# A minibinder against a Fur family peroxide stress regulator

An arginine projects from a helix of the target, a bacterial Fur family regulator of the peroxide stress response, offering both a charged tip and a long stem to pack against. A 90-residue minibinder meets this site with its second and third helices.

Target sequence: MKFSRQRECIREFLAGRQDHPTAETVYTNVKKEFPNISLGTVYRNLSLLTEVGELQKISTGIGPDRFDWNTAPHYHVLCTKCGCVMDLKLENIDHINILAGNEFEGRIDGHIAYFLGTCKDCLQKEGGAAGLQC

Starting binder: MSRAELFRIIKALFREYVPGAPEEEIDELVNHLLYAWEQHKKLFPGPEEREELYRQTLMFAEDLVRELTDDEEIVRKAARKILKVFKANQ

Folding the sequences together gives this model.
Amino acid sequence: MKFSRQRECIREFLAGRQDHPTAETVYTNVKKEFPNISLGTVYRNLSLLTEVGELQKISTGIGPDRFDWNTAPHYHVLCTKCGCVMDLKLENIDHINILAGNEFEGRIDGHIAYFLGTCKDCLQKEGGAAGLQC
Amino acid sequence: MSRAELFRIIKALFREYVPGAPEEEIDELVNHLLYAWEQHKKLFPGPEEREELYRQTLMFAEDLVRELTDDEEIVRKAARKILKVFKANQ
Repeated sequence: MKFSRQRECIREFLAGRQDHPTAETVYTNVKKEFPNISLGTVYRNLSLLTEVGELQKISTGIGPDRFDWNTAPHYHVLCTKCGCVMDLKLENIDHINILAGNEFEGRIDGHIAYFLGTCKDCLQKEGGAAGLQC
Repeated sequence: MSRAELFRIIKALFREYVPGAPEEEIDELVNHLLYAWEQHKKLFPGPEEREELYRQTLMFAEDLVRELTDDEEIVRKAARKILKVFKANQ
């Protein structure tokens, strides 16, 4: 992969982030330095970084793809109220592979899982509305 | 039109306008164009967003053709033809 100033700008924006930005979020930031960049070029650079193992792409099927600087195996929660994607501190649950194996005549080599839930901020809004009577 | 058929048509445009470009490089660029088109349609789904959909698609097509040639006339002509194909497949 050859050097690109645009790709380096994208890498610097993503480095250490934990909020799983969309390509549009990356694009808005990168335009500050590269006003003529297209959104398609941002997608291409994100795809290249994913292909070489610097990023993980999160494709939930609900909304646009998101990108995660943390490429180590871990789990995510999608907030069904606001659409944010959050990391989940969860020990490996590989025992579900064993459970699946009981019903499968082949070999289970892993799993992919996204959790659905309600984030802290959205819970507080719900509690605040309900708490009007407290 | 299927993704495979769209790939063939756009690849043919790259071959027409940049005939010396390596086949593997053209394939990579066409795959990125198709992915971007799919994402752009999700971001710009309605008639009120159509101008931005086409503007973003044209800009990206120009960037990709520019990787294969320094001739800006070729860049402009090829990218406009590529956009026309996407418009017909909307």

All structures and binding effects here come from computation, not experiment. Each mutant is built on and compared with the reference, the best design so far, initially the starting binder.

## Around target G40, Y43 and R44

The E49→K/F60→D mutant is likely to bind far less avidly than the reference. Binder F60 lies against target G40, T41 and R44, while E49 makes no lasting contact. The mutant cannot be placed reliably. Aspartate plausibly fails to cover the flat patch that glycine leaves exposed, though neither substitution is tested alone.

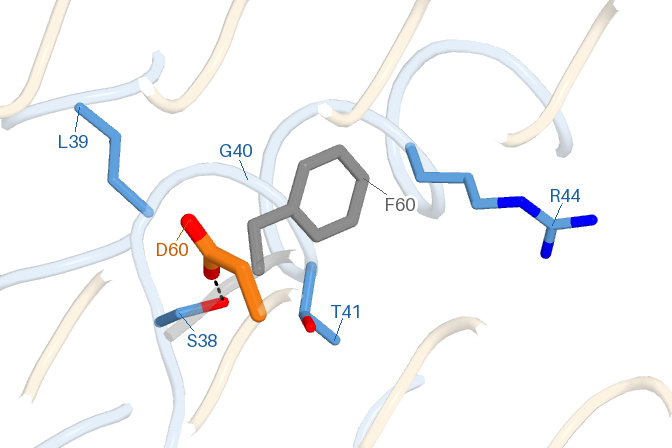
F60→D beside target G40, T41 and R44, with the old side chain gray, the new one orange and target residues blue. Throughout, dashed lines are the polar contacts of just the one model drawn; some don't hold up in repeat predictions, and the text doesn't count them.

For binding, E28→L/Q39→K is predicted to be strongly detrimental. Binder E28 only grazes target R44 and L48, and Q39 rests on target Y43. No dependable pose emerges, but both substitutions make the binder more positive, which may be unwelcome near an arginine.

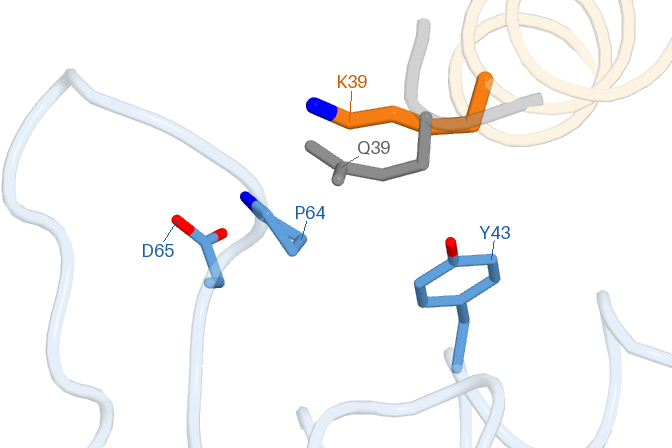
Q39→K beside target Y43, P64 and D65.

With Q56→S/F60→Y, predicted affinity drops steeply. Binder Q56 hydrogen-bonds to target Y27 and the backbone of target L39. Serine may be too short for that, and tyrosine's hydroxyl may crowd the phenylalanine's site; the mutant's placement is too uncertain to tell.

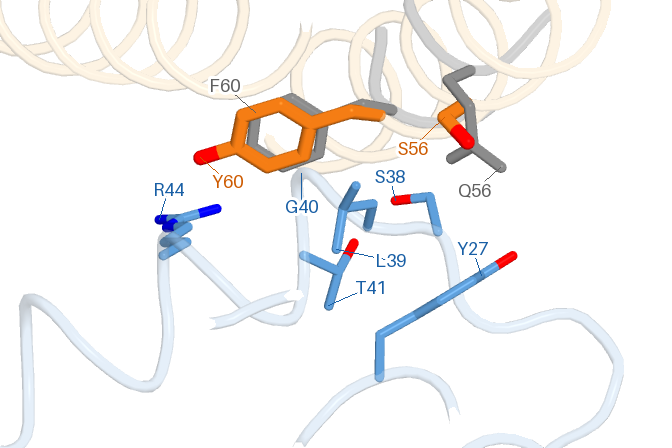
Q56→S/F60→Y beside target Y27, L39, G40, T41 and R44.

## The target loop at G63 and P64

K42→I/E48→G leaves the binder's modelled hold much tighter, and this mutant becomes the reference. Binder K42 has no stable partner, whereas I42 packs against target G63 and P64, and binder L43 now meets target Y43. Position 48 makes no steady contact either way. Nonpolar packing on the loop is the likelier explanation, although the glycine could contribute indirectly.

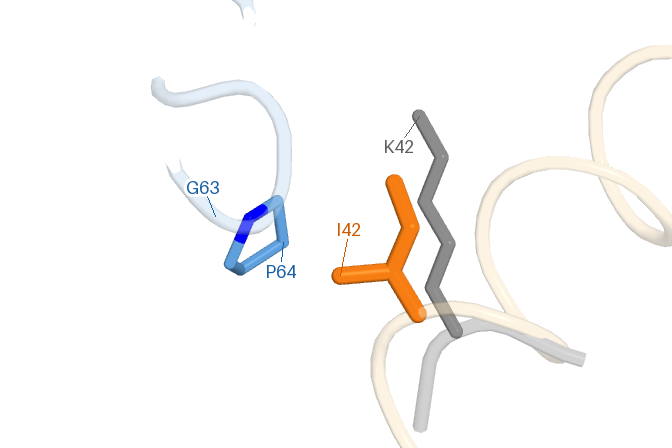
K42→I beside target G63 and P64.

## Binder helix 3 and the polar contacts nearby

If M59→F/F60→Q were made, binding would probably be severely compromised. Binder M59 rests on target S38, beside the patch under F60. The mutant has no convincing pose, suggesting that a ring at 59 cannot replace the ring at 60.

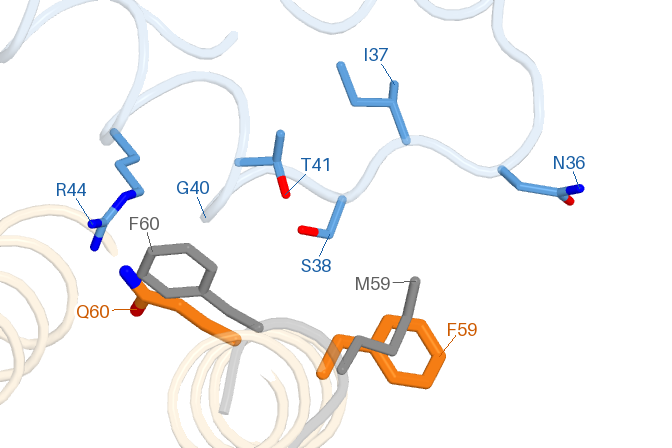
M59→F/F60→Q beside target S38, G40, T41 and R44.

M59→Y/F60→N greatly weakens predicted binding. Y59 still touches target S38, but N60 reaches only target G40, losing T41 and R44. New contacts from binder H32 to target Y43 and binder D63 to target S38 do not compensate, perhaps because the small amide covers so much less surface.

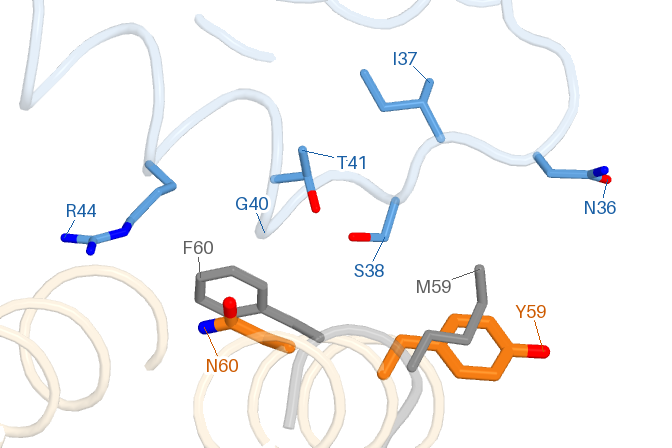
M59→Y/F60→N beside target S38, G40, T41 and R44.

The Q39→S/E67→R mutant is expected to bind much less avidly. In this reference, binder Q39 lies on target Y43 and hydrogen-bonds to both the side chain and backbone of target D65, while binder E67 forms a salt bridge with target R44. The mutant's pose is unresolved, but serine presumably falls short, and arginine would face a like charge.

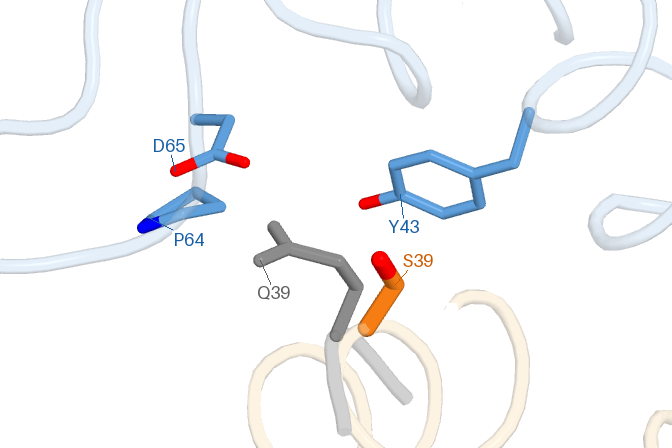
Q39→S, overlaid on the earlier design's pose, beside target Y43, P64 and D65.

F60→S/E67→W is computed to be highly detrimental. S60 trades the ring's broad packing for a hydrogen bond to the target G40 backbone, and W67 trades the salt bridge for packing on target K2 and R44. Other contacts rearrange, and binder Q56 loses its bond to target L39. Bulk at 67 apparently cannot repay these losses.

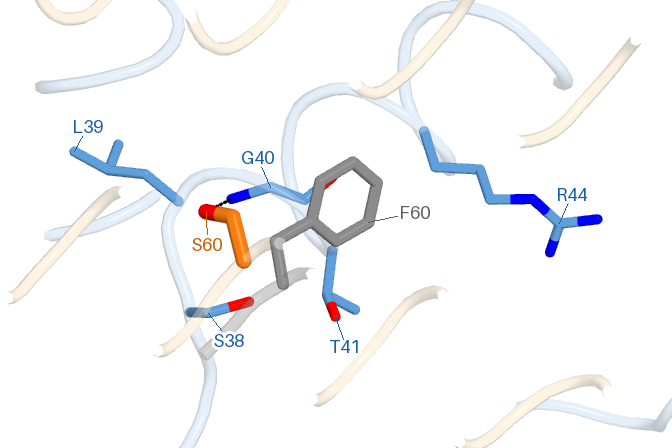
F60→S beside target G40, T41 and R44.

With E28→S/E67→R, predicted affinity falls sharply. Binder E28's glancing contact and E67's salt bridge both involve target R44, and the mutant finds no trustworthy placement. Both mutants carrying R67 fare badly, consistent with charge repulsion, though neither isolates it.

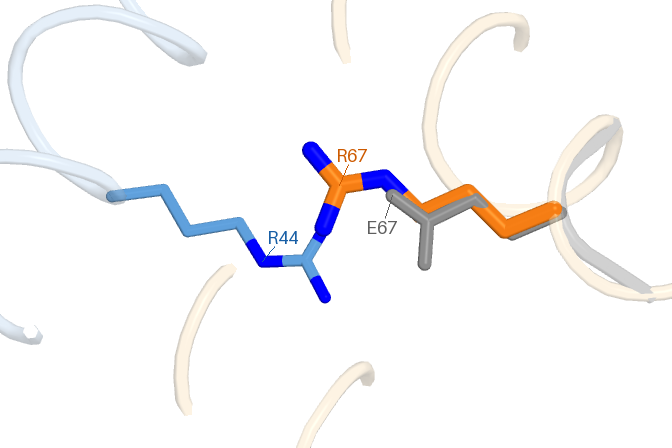
E67→R, overlaid on the earlier design's pose, beside target R44.

## The end of binder helix 2

H40→L/L43→V makes the predicted hold tighter, and both substitutions join I42 and G48 in the reference. Binder H40 touches target L39 and Y43; L40 keeps only L39. At binder position 43, valine retains target P64 and exchanges target Y43 for E24. Farther away, binder H32 gains hydrogen bonds to target R44 and E51. The two nonpolar side chains may together let the helix settle more favorably.

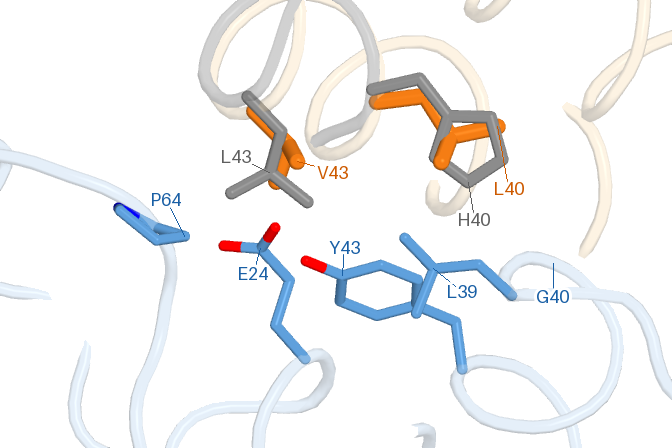
H40→L/L43→V beside target E24, L39, Y43 and P64.

Making Q39→R/F44→E would probably compromise binding badly. R39 replaces glutamine's hydrogen bonds to target D65 with a salt bridge, but also approaches the positive target K57. E44 gives up phenylalanine's contact with target L39, and binder Y35 and I42 lose some packing. A new salt bridge need not pay for what it displaces.

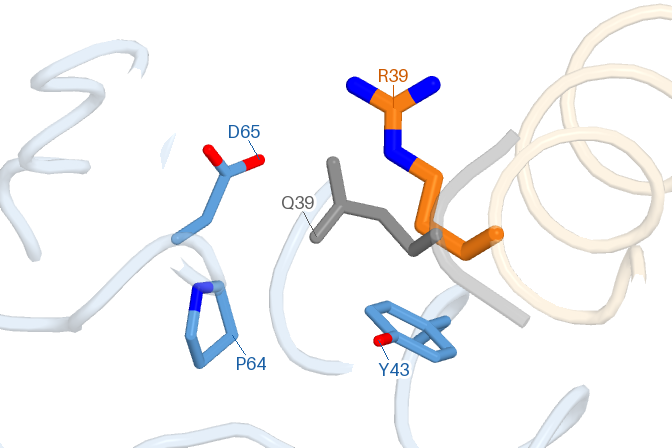
Q39→R beside target Y43, P64 and D65.

## Along target S38 to Y43

M59→S/D63→Y is predicted to weaken binding greatly. Binder M59 covers target S38, and D63 hydrogen-bonds to target T41. Serine may leave a gap and tyrosine may be too bulky, but without a credible pose this remains conjecture.

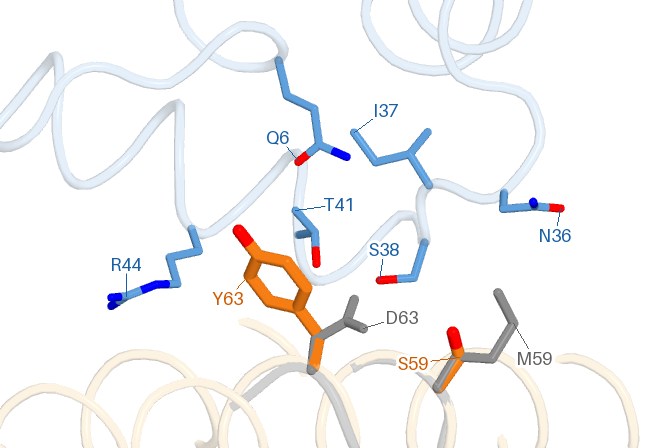
M59→S/D63→Y, overlaid on the earlier design's pose, beside target S38, T41 and R44.

The Q39→Y/V43→K mutant is likely to bind far less avidly. Y39 leans on target L39 and Y43 but lacks the hydrogen bonds to target D65. K43 pairs with target E24 while leaving P64, and binder Y35 loses packing on target K57 and D65. Retreat from the target loop seems to outweigh the added charge pair.

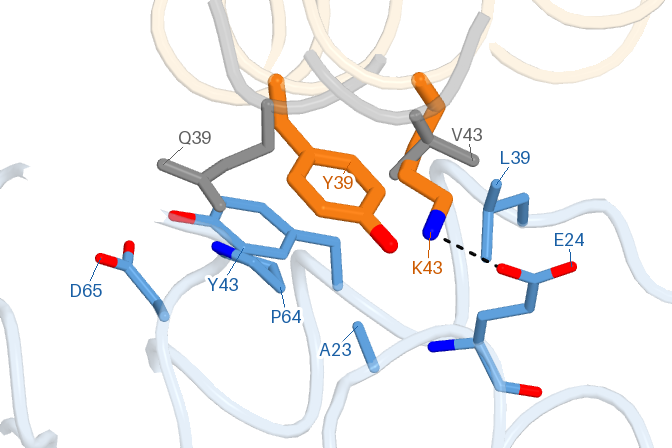
Q39→Y/V43→K beside target E24, L39, Y43, P64 and D65.

Q56→L/F60→I is modelled as very detrimental to binding. L56 cannot make glutamine's hydrogen bonds and merely brushes target L39. I60 keeps target G40 but contacts L39 and Y43 instead of T41 and R44. Binder E28 and H32 also lose their polar links to that arginine. Hydrophobicity alone appears insufficient for this pair of positions.

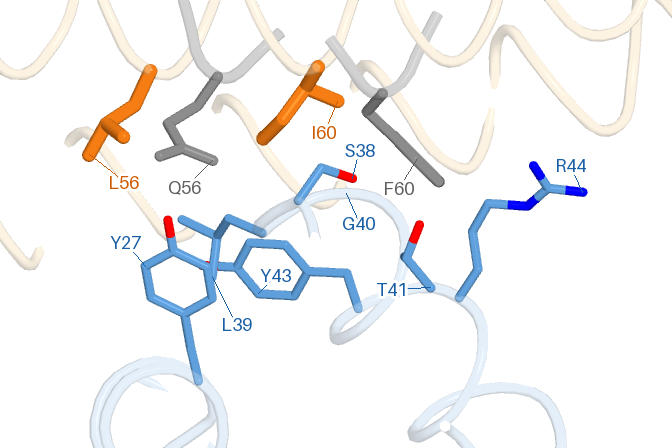
Q56→L/F60→I beside target Y27, L39, G40, Y43 and R44.

## The two flanks of the interface

With E28→K/H32→N, predicted affinity is roughly preserved, and the reference stays unchanged. K28 abandons the salt bridge that E28 now makes with target R44. N32 keeps histidine's hydrogen bond and packing with R44 but drops target S47, L48 and E51. These outer contacts therefore look dispensable, and a positive charge at 28 is tolerated here.

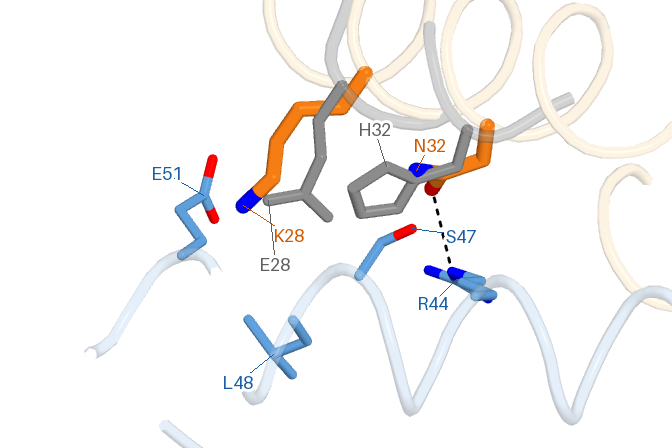
E28→K/H32→N beside target R44, S47, L48 and E51.

V43→L/Q56→F leaves the computed hold much looser. Binder L43 returns to target Y43 and P64, leaving E24. F56 touches target Y27 and L39 but cannot hydrogen-bond to them. Since leucine served at 43 in earlier references, the lost glutamine bonds are the stronger suspect, though the reversion may contribute.

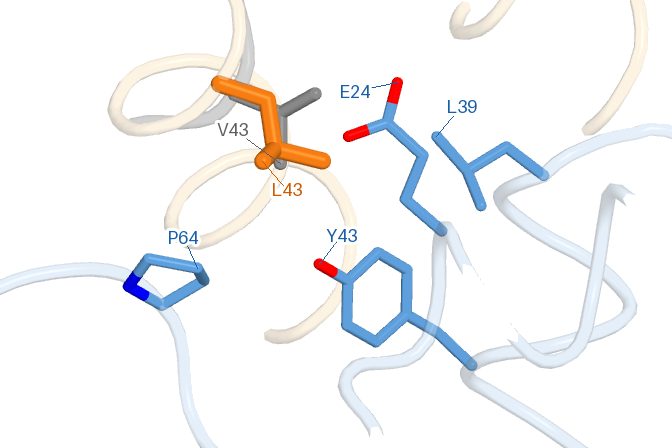
V43→L beside target E24, L39, Y43 and P64.

If H32→E/V43→R were made, binding would probably suffer greatly. E32 forms a salt bridge with target R44 but leaves S47, L48 and E51, and binder E28 loses its own bridge. R43 pairs with target E24 but leaves P64, while binder Y35 loses packing on target K57 and D65. This echoes K43, suggesting that long cationic side chains here unsettle the loop contacts.

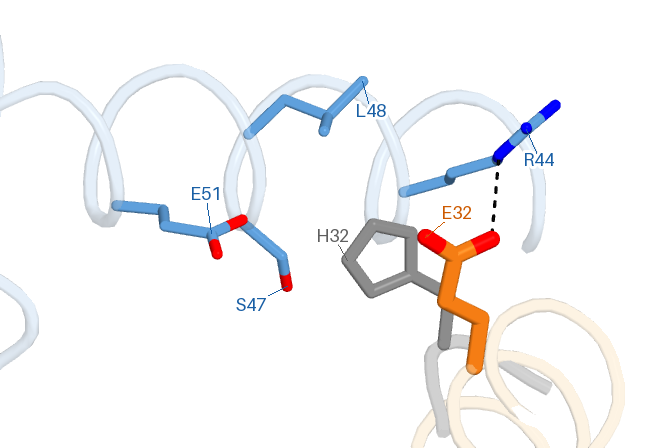
H32→E beside target R44, S47, L48 and E51.

## The whole interface

The best design carries H40→L/K42→I/L43→V/E48→G. Its interface is modelled with confidence, and it is predicted to bind far better than the starting binder.

Final binder: MSRAELFRIIKALFREYVPGAPEEEIDELVNHLLYAWEQLKIVFPGPGEREELYRQTLMFAEDLVRELTDDEEIVRKAARKILKVFKANQ

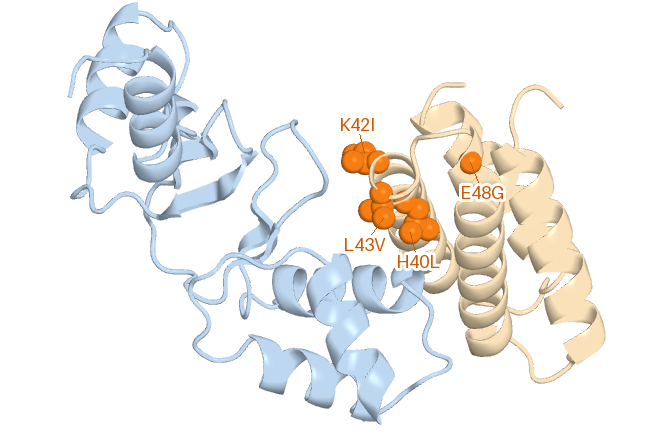
The final complex, with the target pale blue, the binder pale orange and side chains that differ from the start as orange spheres.

Because substitutions come in pairs, preferences at single positions are inferences. On binder helix 3, the predictions favor phenylalanine at 60 over target G40, T41 and R44; every mutant replacing it fares far worse, even with tyrosine. They also favor glutamine at 56 to hydrogen-bond with target Y27 and L39, glutamate at 67 facing target R44, and keeping M59 and D63 against target S38 and T41.

On helix 2, they favor glutamine at 39, which joins Y35 in hydrogen-bonding to target D65, and nonpolar side chains at 40, 42, 43 and the adjoining 44 to cover target L39, G63 and P64. Binder positions 28 and 32 seem more forgiving. The changes to avoid are positive charge at 39, 43 or 67, small or polar replacements at 60, and trading either glutamine's hydrogen bonds for bulk.